# Substitutions in a nanobody designed against a putative small secreted protein from Abyssicoccus albus

Target sequence: MNKKWIIIGSTVLASLLLTRSVATFIDQEQNELHAFKALKKVKAEFSEYTDAYIIYKTEKESHLGVTQKIYTGEISTDSKRYLFKVNATTLEIISITEQ

Starting nanobody (VHH, 116 residues): EVQLQASGGGLVQAGGSLRLSCAASRSGDFIIIMGWYRQAPGKQRELVASIRNSGSTNYPDSVKGRFAISRDNAENTVYLQMNSLKPEDTAVYYCNTKLPSGEPFWGQGTQVTVSS

The two are predicted to dock like this:
């Protein structure tokens, strides 16, 4: 009796944990794809660049009194290094600033 | 704050050429678009040519094939080569820049007069 309940309970728990693991993987993959799109938009504004990266983890930043999720990263030419910020929801470039 | 210094306007006969230039002050801000607008008396200001930092250009049909925009990204300078000028090209020409945010900055304007 208790073995059946334990087995049934463990199966339900294992199924819930597997479902959460799959959902977590899908969410992470979607965020990485979304971040990649953001990086592509920044790259598209440069006629040439030598290096570029984006940080997958978003940050919260207040801009004009509005809190928004942003991607940050860096893009470099031969002579200059830039920090960029992209709105993570809209993929609009917020700023590109020489470092 | 981007400050713009334009030059190269003047008086020219129809069929002639002029070259406008505009230098933007160094501000540390990335200038995503540079361009030229014009305004004739009694008309609204209109786009003449724009160029992105990527090199991508945009022209209205009225100047396509006659005007060429170019950009020196290292010097934050934009140029407009105007060939085969017509009296209809007579206007005040304004240099313009845009930041990634969409924030625009404008030059003082320079008169271009094309006589017949």
């Amino acid at each position: 009796m208790n073995k059946k309940w334990i087995i049934i309970g463990s199966t339900v728990l294992a199924s819930l944990l597997l479902t959460r693991s799959v959902a977590t993987f899908i969410d992470q993959e979607q965020n990485e794809l979304h971040a990649f799109k953001a990086l592509k938009k920044v790259k598209a504004e440069f006629s040439e660049y030598t290096d570029a990266y984006i940080i997958y983890k978003t940050e919260k930043e207040s801009h004009l009194g509005v809190t928004q999720k942003i991607y940050t990263g860096e893009i470099s030419t031969d002579s200059k290094r830039y920090l960029f910020k992209v709105n993570a929801t809209t993929l609009e470039i917020i700023s590109i600033t020489e470092q | 704050e981007v400050q713009l210094q334009a030059s190269g306007g003047g008086l020219v006969q129809a069929g002639g050429s002029l070259r406008l230039s505009c230098a933007a002050s160094r501000s540390g801000d990335f200038i995503i678009i540079m361009g030229w607008y014009r305004q004739a008396p009694g008309k609204q200001r209109e786009l003449v040519a724009s160029i992105r930092n990527s090199g991508s250009t945009n022209y209205p049909d009225s100047v396509k094939g006659r005007f060429a925009i170019s950009r020196d990204n290292a010097e934050n300078t934009v140029y407009l080569q105007m060939n085969s000028l017509k009296p209809e090209d007579t206007a005040v020409y304004y240099c313009n820049t845009k930041l990634p945010s969409g924030e625009p900055f404008w030059g003082q304007g320079t008169q271009v007069t094309v006589s017949s």

The site comprised target residues A44 and E45 in a helix, Y82 and I94 to E98 in strands, and F46, S47, I93 and Q99 in loops. Numbering runs sequentially along each chain and follows no antibody scheme. All structures and effects were computed, not measured, with each effect resting on an assessment of the predicted interface.

In the starting model, the binder's CDR1 met target E98 through a salt bridge from R26 and a backbone hydrogen bond from G28, while F30 lay against target E45, F46, Y82 and I96. Binder I32 and the CDR2 residues R52, N53 and S54 gathered around target E45. In CDR3, P100 rested on target I93 and I96. Each candidate was made from, and compared with, the best design up to that point, called the working design.

## CDR1 and CDR2 around target E45

D29S/N53H was predicted to be binding-neutral. Binder D29 had only grazed target I96, and serine made no stable contact. H53 kept the hydrogen bond from N53 to the backbone of target E45 and added packing against F46. That extra contact brought the pair no net benefit, and the starting sequence remained the working design.

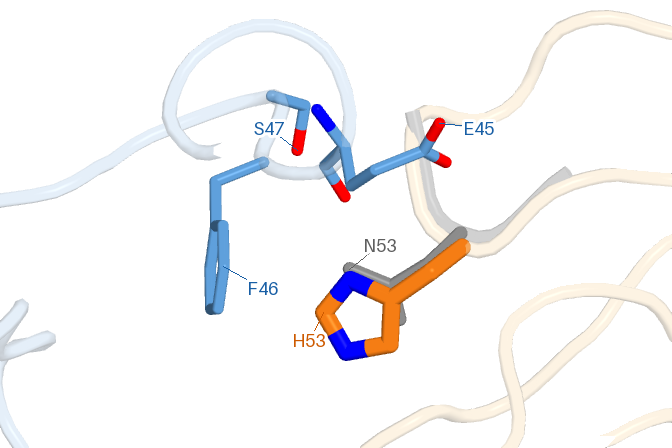
N53H beside target E45, F46 and S47, with the old side chain in gray, the new one in orange and target residues in blue. Throughout, dashed lines are the polar contacts of just the one model drawn; some don't hold up in repeat predictions, and the text doesn't count them.

All told, the F30W/I32N variant was expected to bind the target more weakly, and it was dropped. Binder F30 had packed among four target residues and made a backbone hydrogen bond to I96, while I32 lay against E45. The variant could not be placed with confidence. Tryptophan may have been too bulky, or asparagine a poor replacement for the nonpolar I32.

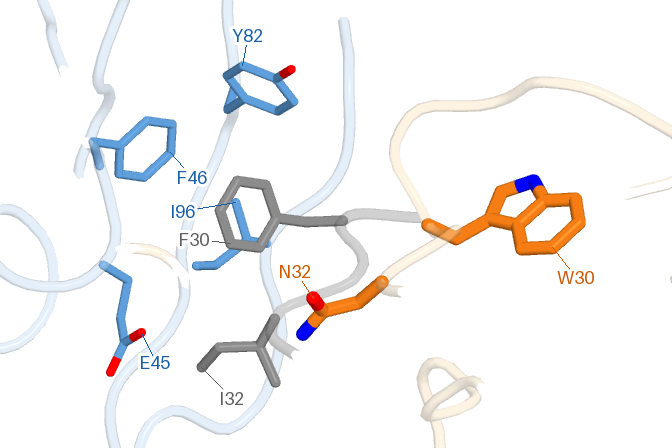
F30W/I32N laid onto the earlier design's pose, with target E45, F46, Y82 and I96.

Put simply, D29N/R52K left the binder sticking to the target about as before in the prediction, and was not adopted. N29 brushed target I96 as aspartate had. K52 preserved the salt bridge to target E45, although binder N53 lost its hydrogen bond to that residue's backbone. Either long, positive side chain therefore seemed able to serve at position 52.

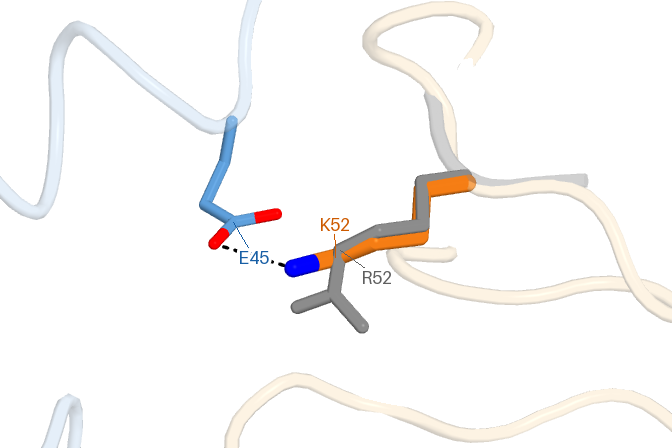
R52K next to target E45.

I33E/S54G was neutral for computed binding and was not kept. Neither isoleucine nor glutamate at binder position 33 touched the target consistently. G54 retained the backbone hydrogen bond to target E45 but gave up serine's packing there. The backbone bonds from binder G28 and F30 also disappeared, as did the contact of P100 with target I93. The contacts did not explain why these losses cost so little.

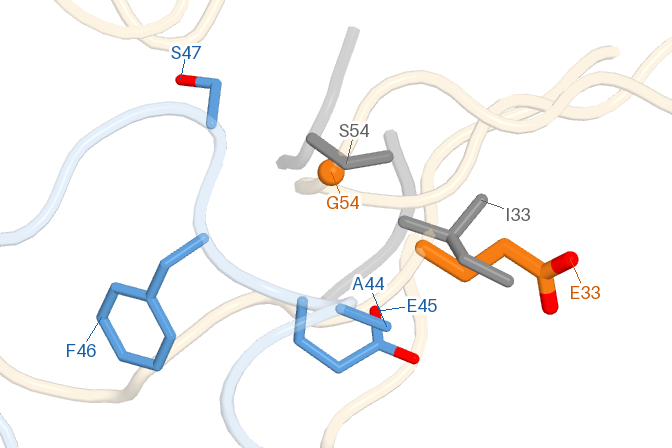
I33E/S54G with target A44, E45, F46 and S47.

The S54G/K98R variant was modelled as binding more weakly and was set aside. Binder S54 had both packed against and hydrogen-bonded to target E45, whereas binder K98, in CDR3, had no lasting target contact. No reliable pose emerged. Because S54G had been tolerated in the previous candidate, K98R or the combination was the likelier cause, for reasons the contacts did not reveal.

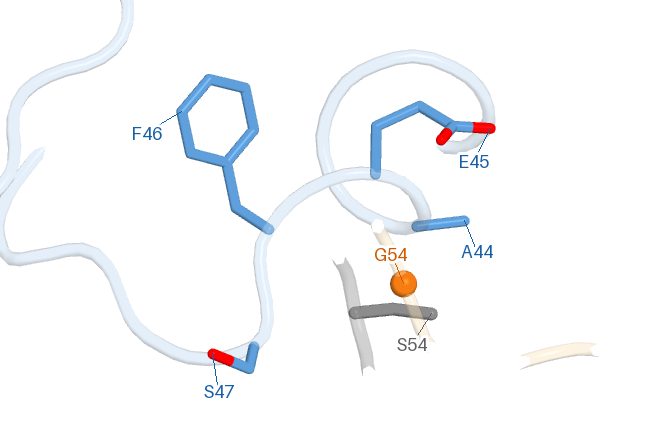
S54G near target A44, E45, F46 and S47.

## Target F46, Y82, I96 and the neighbouring polar contacts

G28N/F30Y made the binder stick less tightly in the prediction and was not retained. Binder G28 had bonded to the backbone of target E98, and F30 had occupied the largely nonpolar patch formed by F46, Y82 and I96. The variant's placement was uncertain. Tyrosine's hydroxyl may have lacked room or a partner in this patch, though an effect of N28 could not be excluded.

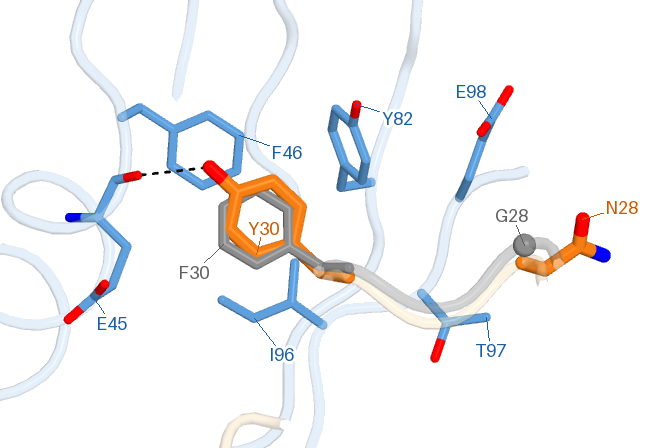
G28N/F30Y with target E45, F46, Y82, I96, T97 and E98.

D29S/R52S was a predicted loss for binding, so the working design stood. Binder D29 had contributed only a marginal contact with target I96, but R52 had formed a salt bridge with E45, which a short, neutral serine cannot do. The variant had no dependable pose. Since D29S had already appeared in a neutral candidate, removal of the positive charge was the more probable explanation.

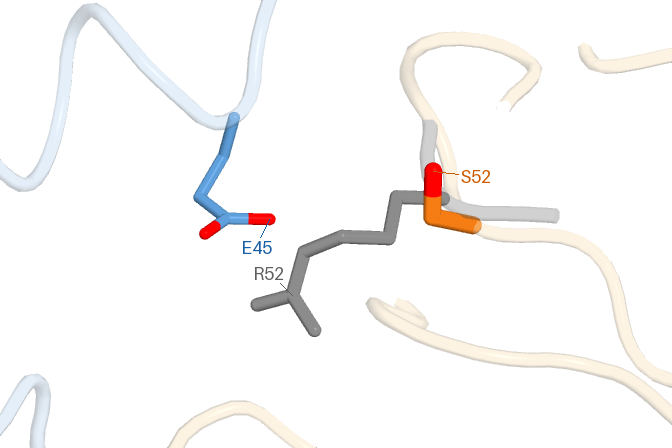
R52S opposite target E45.

Overall, the G28S/F30V variant was computed to bind more weakly and was discarded. Without a confident model of the complex, the fate of the backbone bonds from binder positions 28 and 30 to target E98 and I96 was unknown. Valine is nonpolar but short and branched close to the backbone, so it may not have reached F46 and Y82 as phenylalanine had. The contribution of G28S was unresolved.

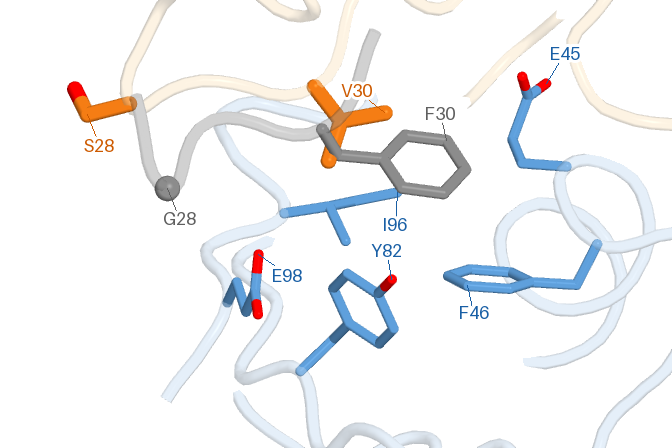
G28S/F30V with target E45, F46, Y82, I96 and E98.

In short, F30L/N53H was predicted to make the binder stick far more tightly, and it became the working design. L30 gave up phenylalanine's contact with target E45 but kept the packing on F46, Y82 and I96 and the backbone bond to I96. H53 again bonded to the E45 backbone and packed against F46, and binder D29 gained a hydrogen bond to target T97.

Leucine reaches further than valine and is less bulky than the aromatic residues, which may have suited the patch. The earlier neutral result with N53H pointed toward F30L, although the two substitutions may have cooperated around their shared neighbour, F46.

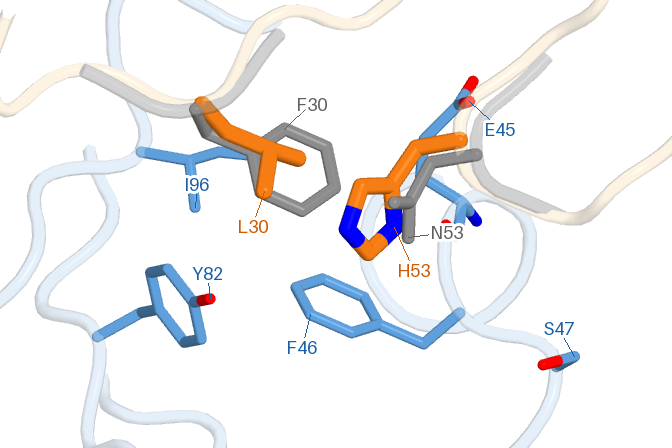
F30L/N53H with target E45, F46, S47, Y82 and I96.

L30N/R52Y was a large loss for predicted binding and was not carried forward. It put a polar amide where binder L30 had met target F46, Y82 and I96, and an uncharged ring where R52 had paired with E45. The variant could not be positioned reliably. Either change could plausibly have accounted for the result.

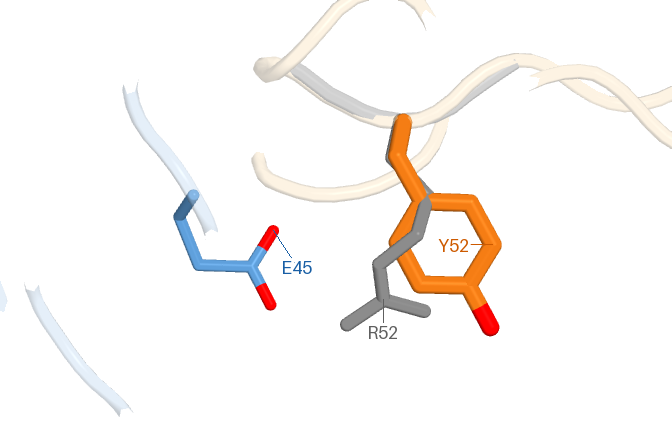
R52Y laid onto the earlier design's pose, beside target E45.

## The target strand from I94 to E98 and its surroundings

All told, the R52N/P100S variant was expected to bind far more weakly, and the working design was unchanged. Binder R52 had supplied the charge opposite target E45, and P100 had rested on I93, S95 and I96. No trustworthy pose was found. Asparagine could not form the salt bridge, and serine lacked proline's nonpolar ring and backbone restraint, so both may have contributed.

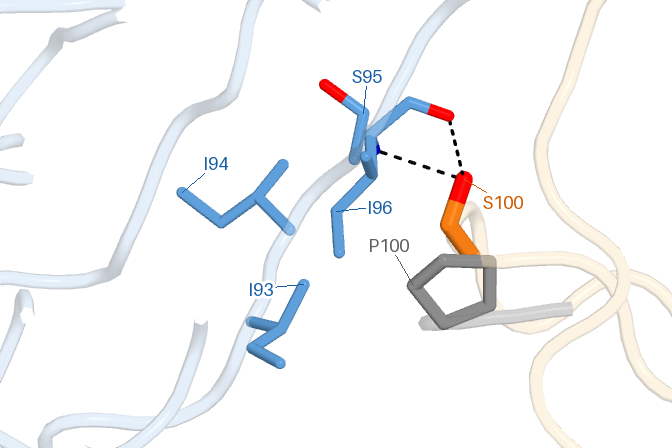
P100S beside target I93, I94, S95 and I96.

G28Q/D29S made the binder stick more tightly in the model, and both substitutions entered the working design. Q28 kept glycine's backbone hydrogen bond to target E98. S29 lost aspartate's hydrogen bond to T97 and only skimmed I96 and T97, so no new contact accounted for the gain. Replacing glycine may have steadied the loop, or removing a negative charge near target E98 may have helped.

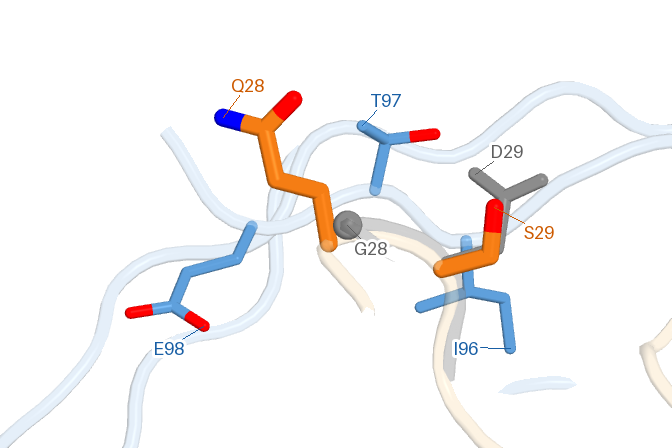
G28Q/D29S along target I96, T97 and E98.

S29I/L30V was a large predicted loss for binding and was dropped. Binder S29 had touched the target only lightly, whereas L30 had packed against F46, Y82 and I96. The variant's pose was unreliable. This second setback with valine at position 30 fitted the idea that it was too short, although the adjacent branched isoleucine could also have disturbed the loop.

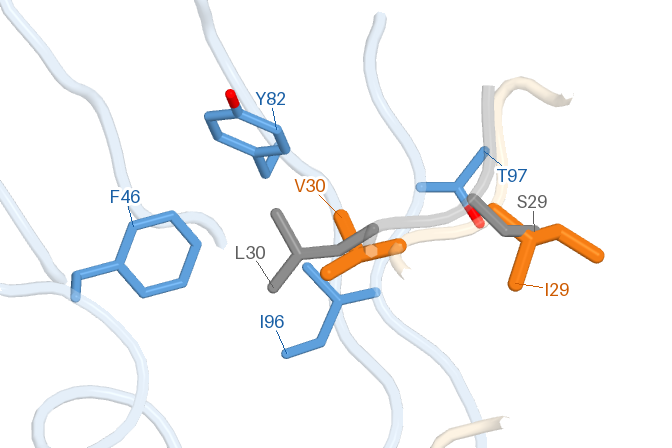
S29I/L30V with target F46, Y82, I96 and T97.

Taken as a whole, the Q28R/S101L variant was computed to bind more strongly and became the working design. R28 maintained the backbone bond to target E98 without forming a salt bridge, though its charge may have complemented that acidic residue. In CDR3, S101 had only glanced against target I93 and I94, while L101 packed on I94, a natural partner for a nonpolar side chain. Binder P100 lost its contact with I96. The gain could not be divided between the two substitutions.

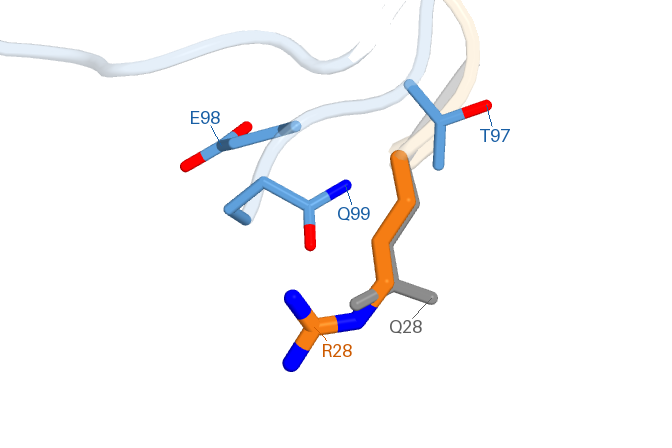
Q28R beside target T97, E98 and Q99.

Put simply, S29Y/L101Y was predicted to make the binder stick less tightly, and it was not adopted. Y29, like serine, made only faint contact with target I96 and T97. Y101 kept the packing on I94, bonded to its backbone, hydrogen-bonded to target E61 and lay against E61 and H63.

Elsewhere, binder I32 gained contacts with target I93 and I96, but H53 left F46, P100 left I93, and the backbone-to-backbone bond between S54 and E45 gave way to a different hydrogen bond. The new contacts may have come at the price of a shift in the rest of the interface.

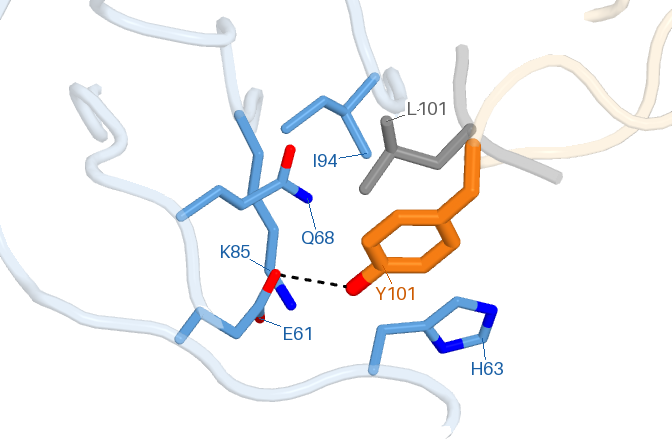
L101Y with target E61, H63, Q68, K85 and I94, the old binder laid onto the new pose.

H53M/P100M was a large loss for modelled binding and was not kept. M53 packed against target E45 and F46 but lost histidine's hydrogen bond to the E45 backbone, and binder S54 lost its backbone bond too. M100 merely brushed I94, where proline had rested on I93 and S95. New contacts from binder S29 to T97 and from I32 to I93 and I96 evidently did not compensate.

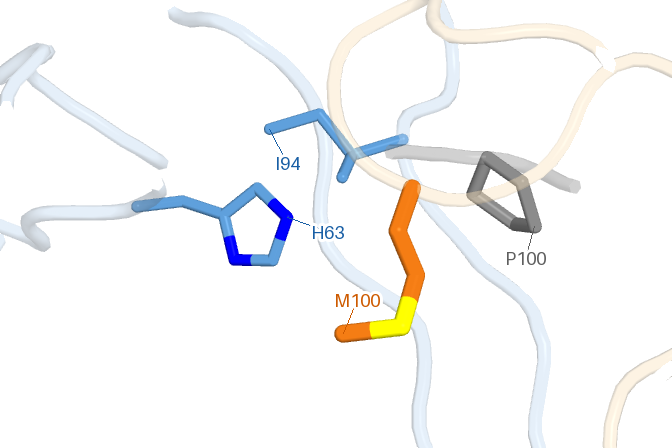
P100M with target H63 and I94, the old binder laid onto the new pose.

## The complete interface

The best design overall carried G28R/D29S/F30L/N53H/S101L relative to the start. It was predicted to bind far more strongly, and its interface was modelled with confidence.

Final sequence: EVQLQASGGGLVQAGGSLRLSCAASRSRSLIIIMGWYRQAPGKQRELVASIRHSGSTNYPDSVKGRFAISRDNAENTVYLQMNSLKPEDTAVYYCNTKLPLGEPFWGQGTQVTVSS

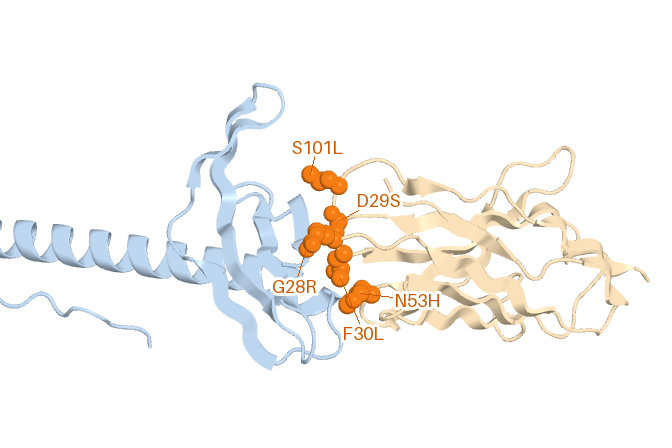
The final complex, with the target in pale blue, the binder in pale orange and side chains that differ from the start as orange spheres.

The predictions favored a medium-sized nonpolar side chain, leucine, at binder position 30 against target F46, Y82 and I96. Phenylalanine was workable, whereas every candidate with W, Y, V or N there fared worse. Opposite target E45, they favored a long positive residue at position 52, arginine or lysine, over S, Y or N. At position 53 they favored a hydrogen bond to the E45 backbone, with histidine also reaching F46.

Along the target strand, the favored arrangement kept binder R26 paired with E98 and preserved the backbone bonds from positions 28 and 30. Glutamine or arginine at 28 and a small serine at 29 featured in the gains. In CDR3, the predictions favored proline at 100 over serine or methionine, and leucine at 101 against target I94 over tyrosine, despite the latter's additional contacts. Because substitutions were made in pairs, these preferences are inferences, firmest at positions 30 and 52, where several candidates agreed.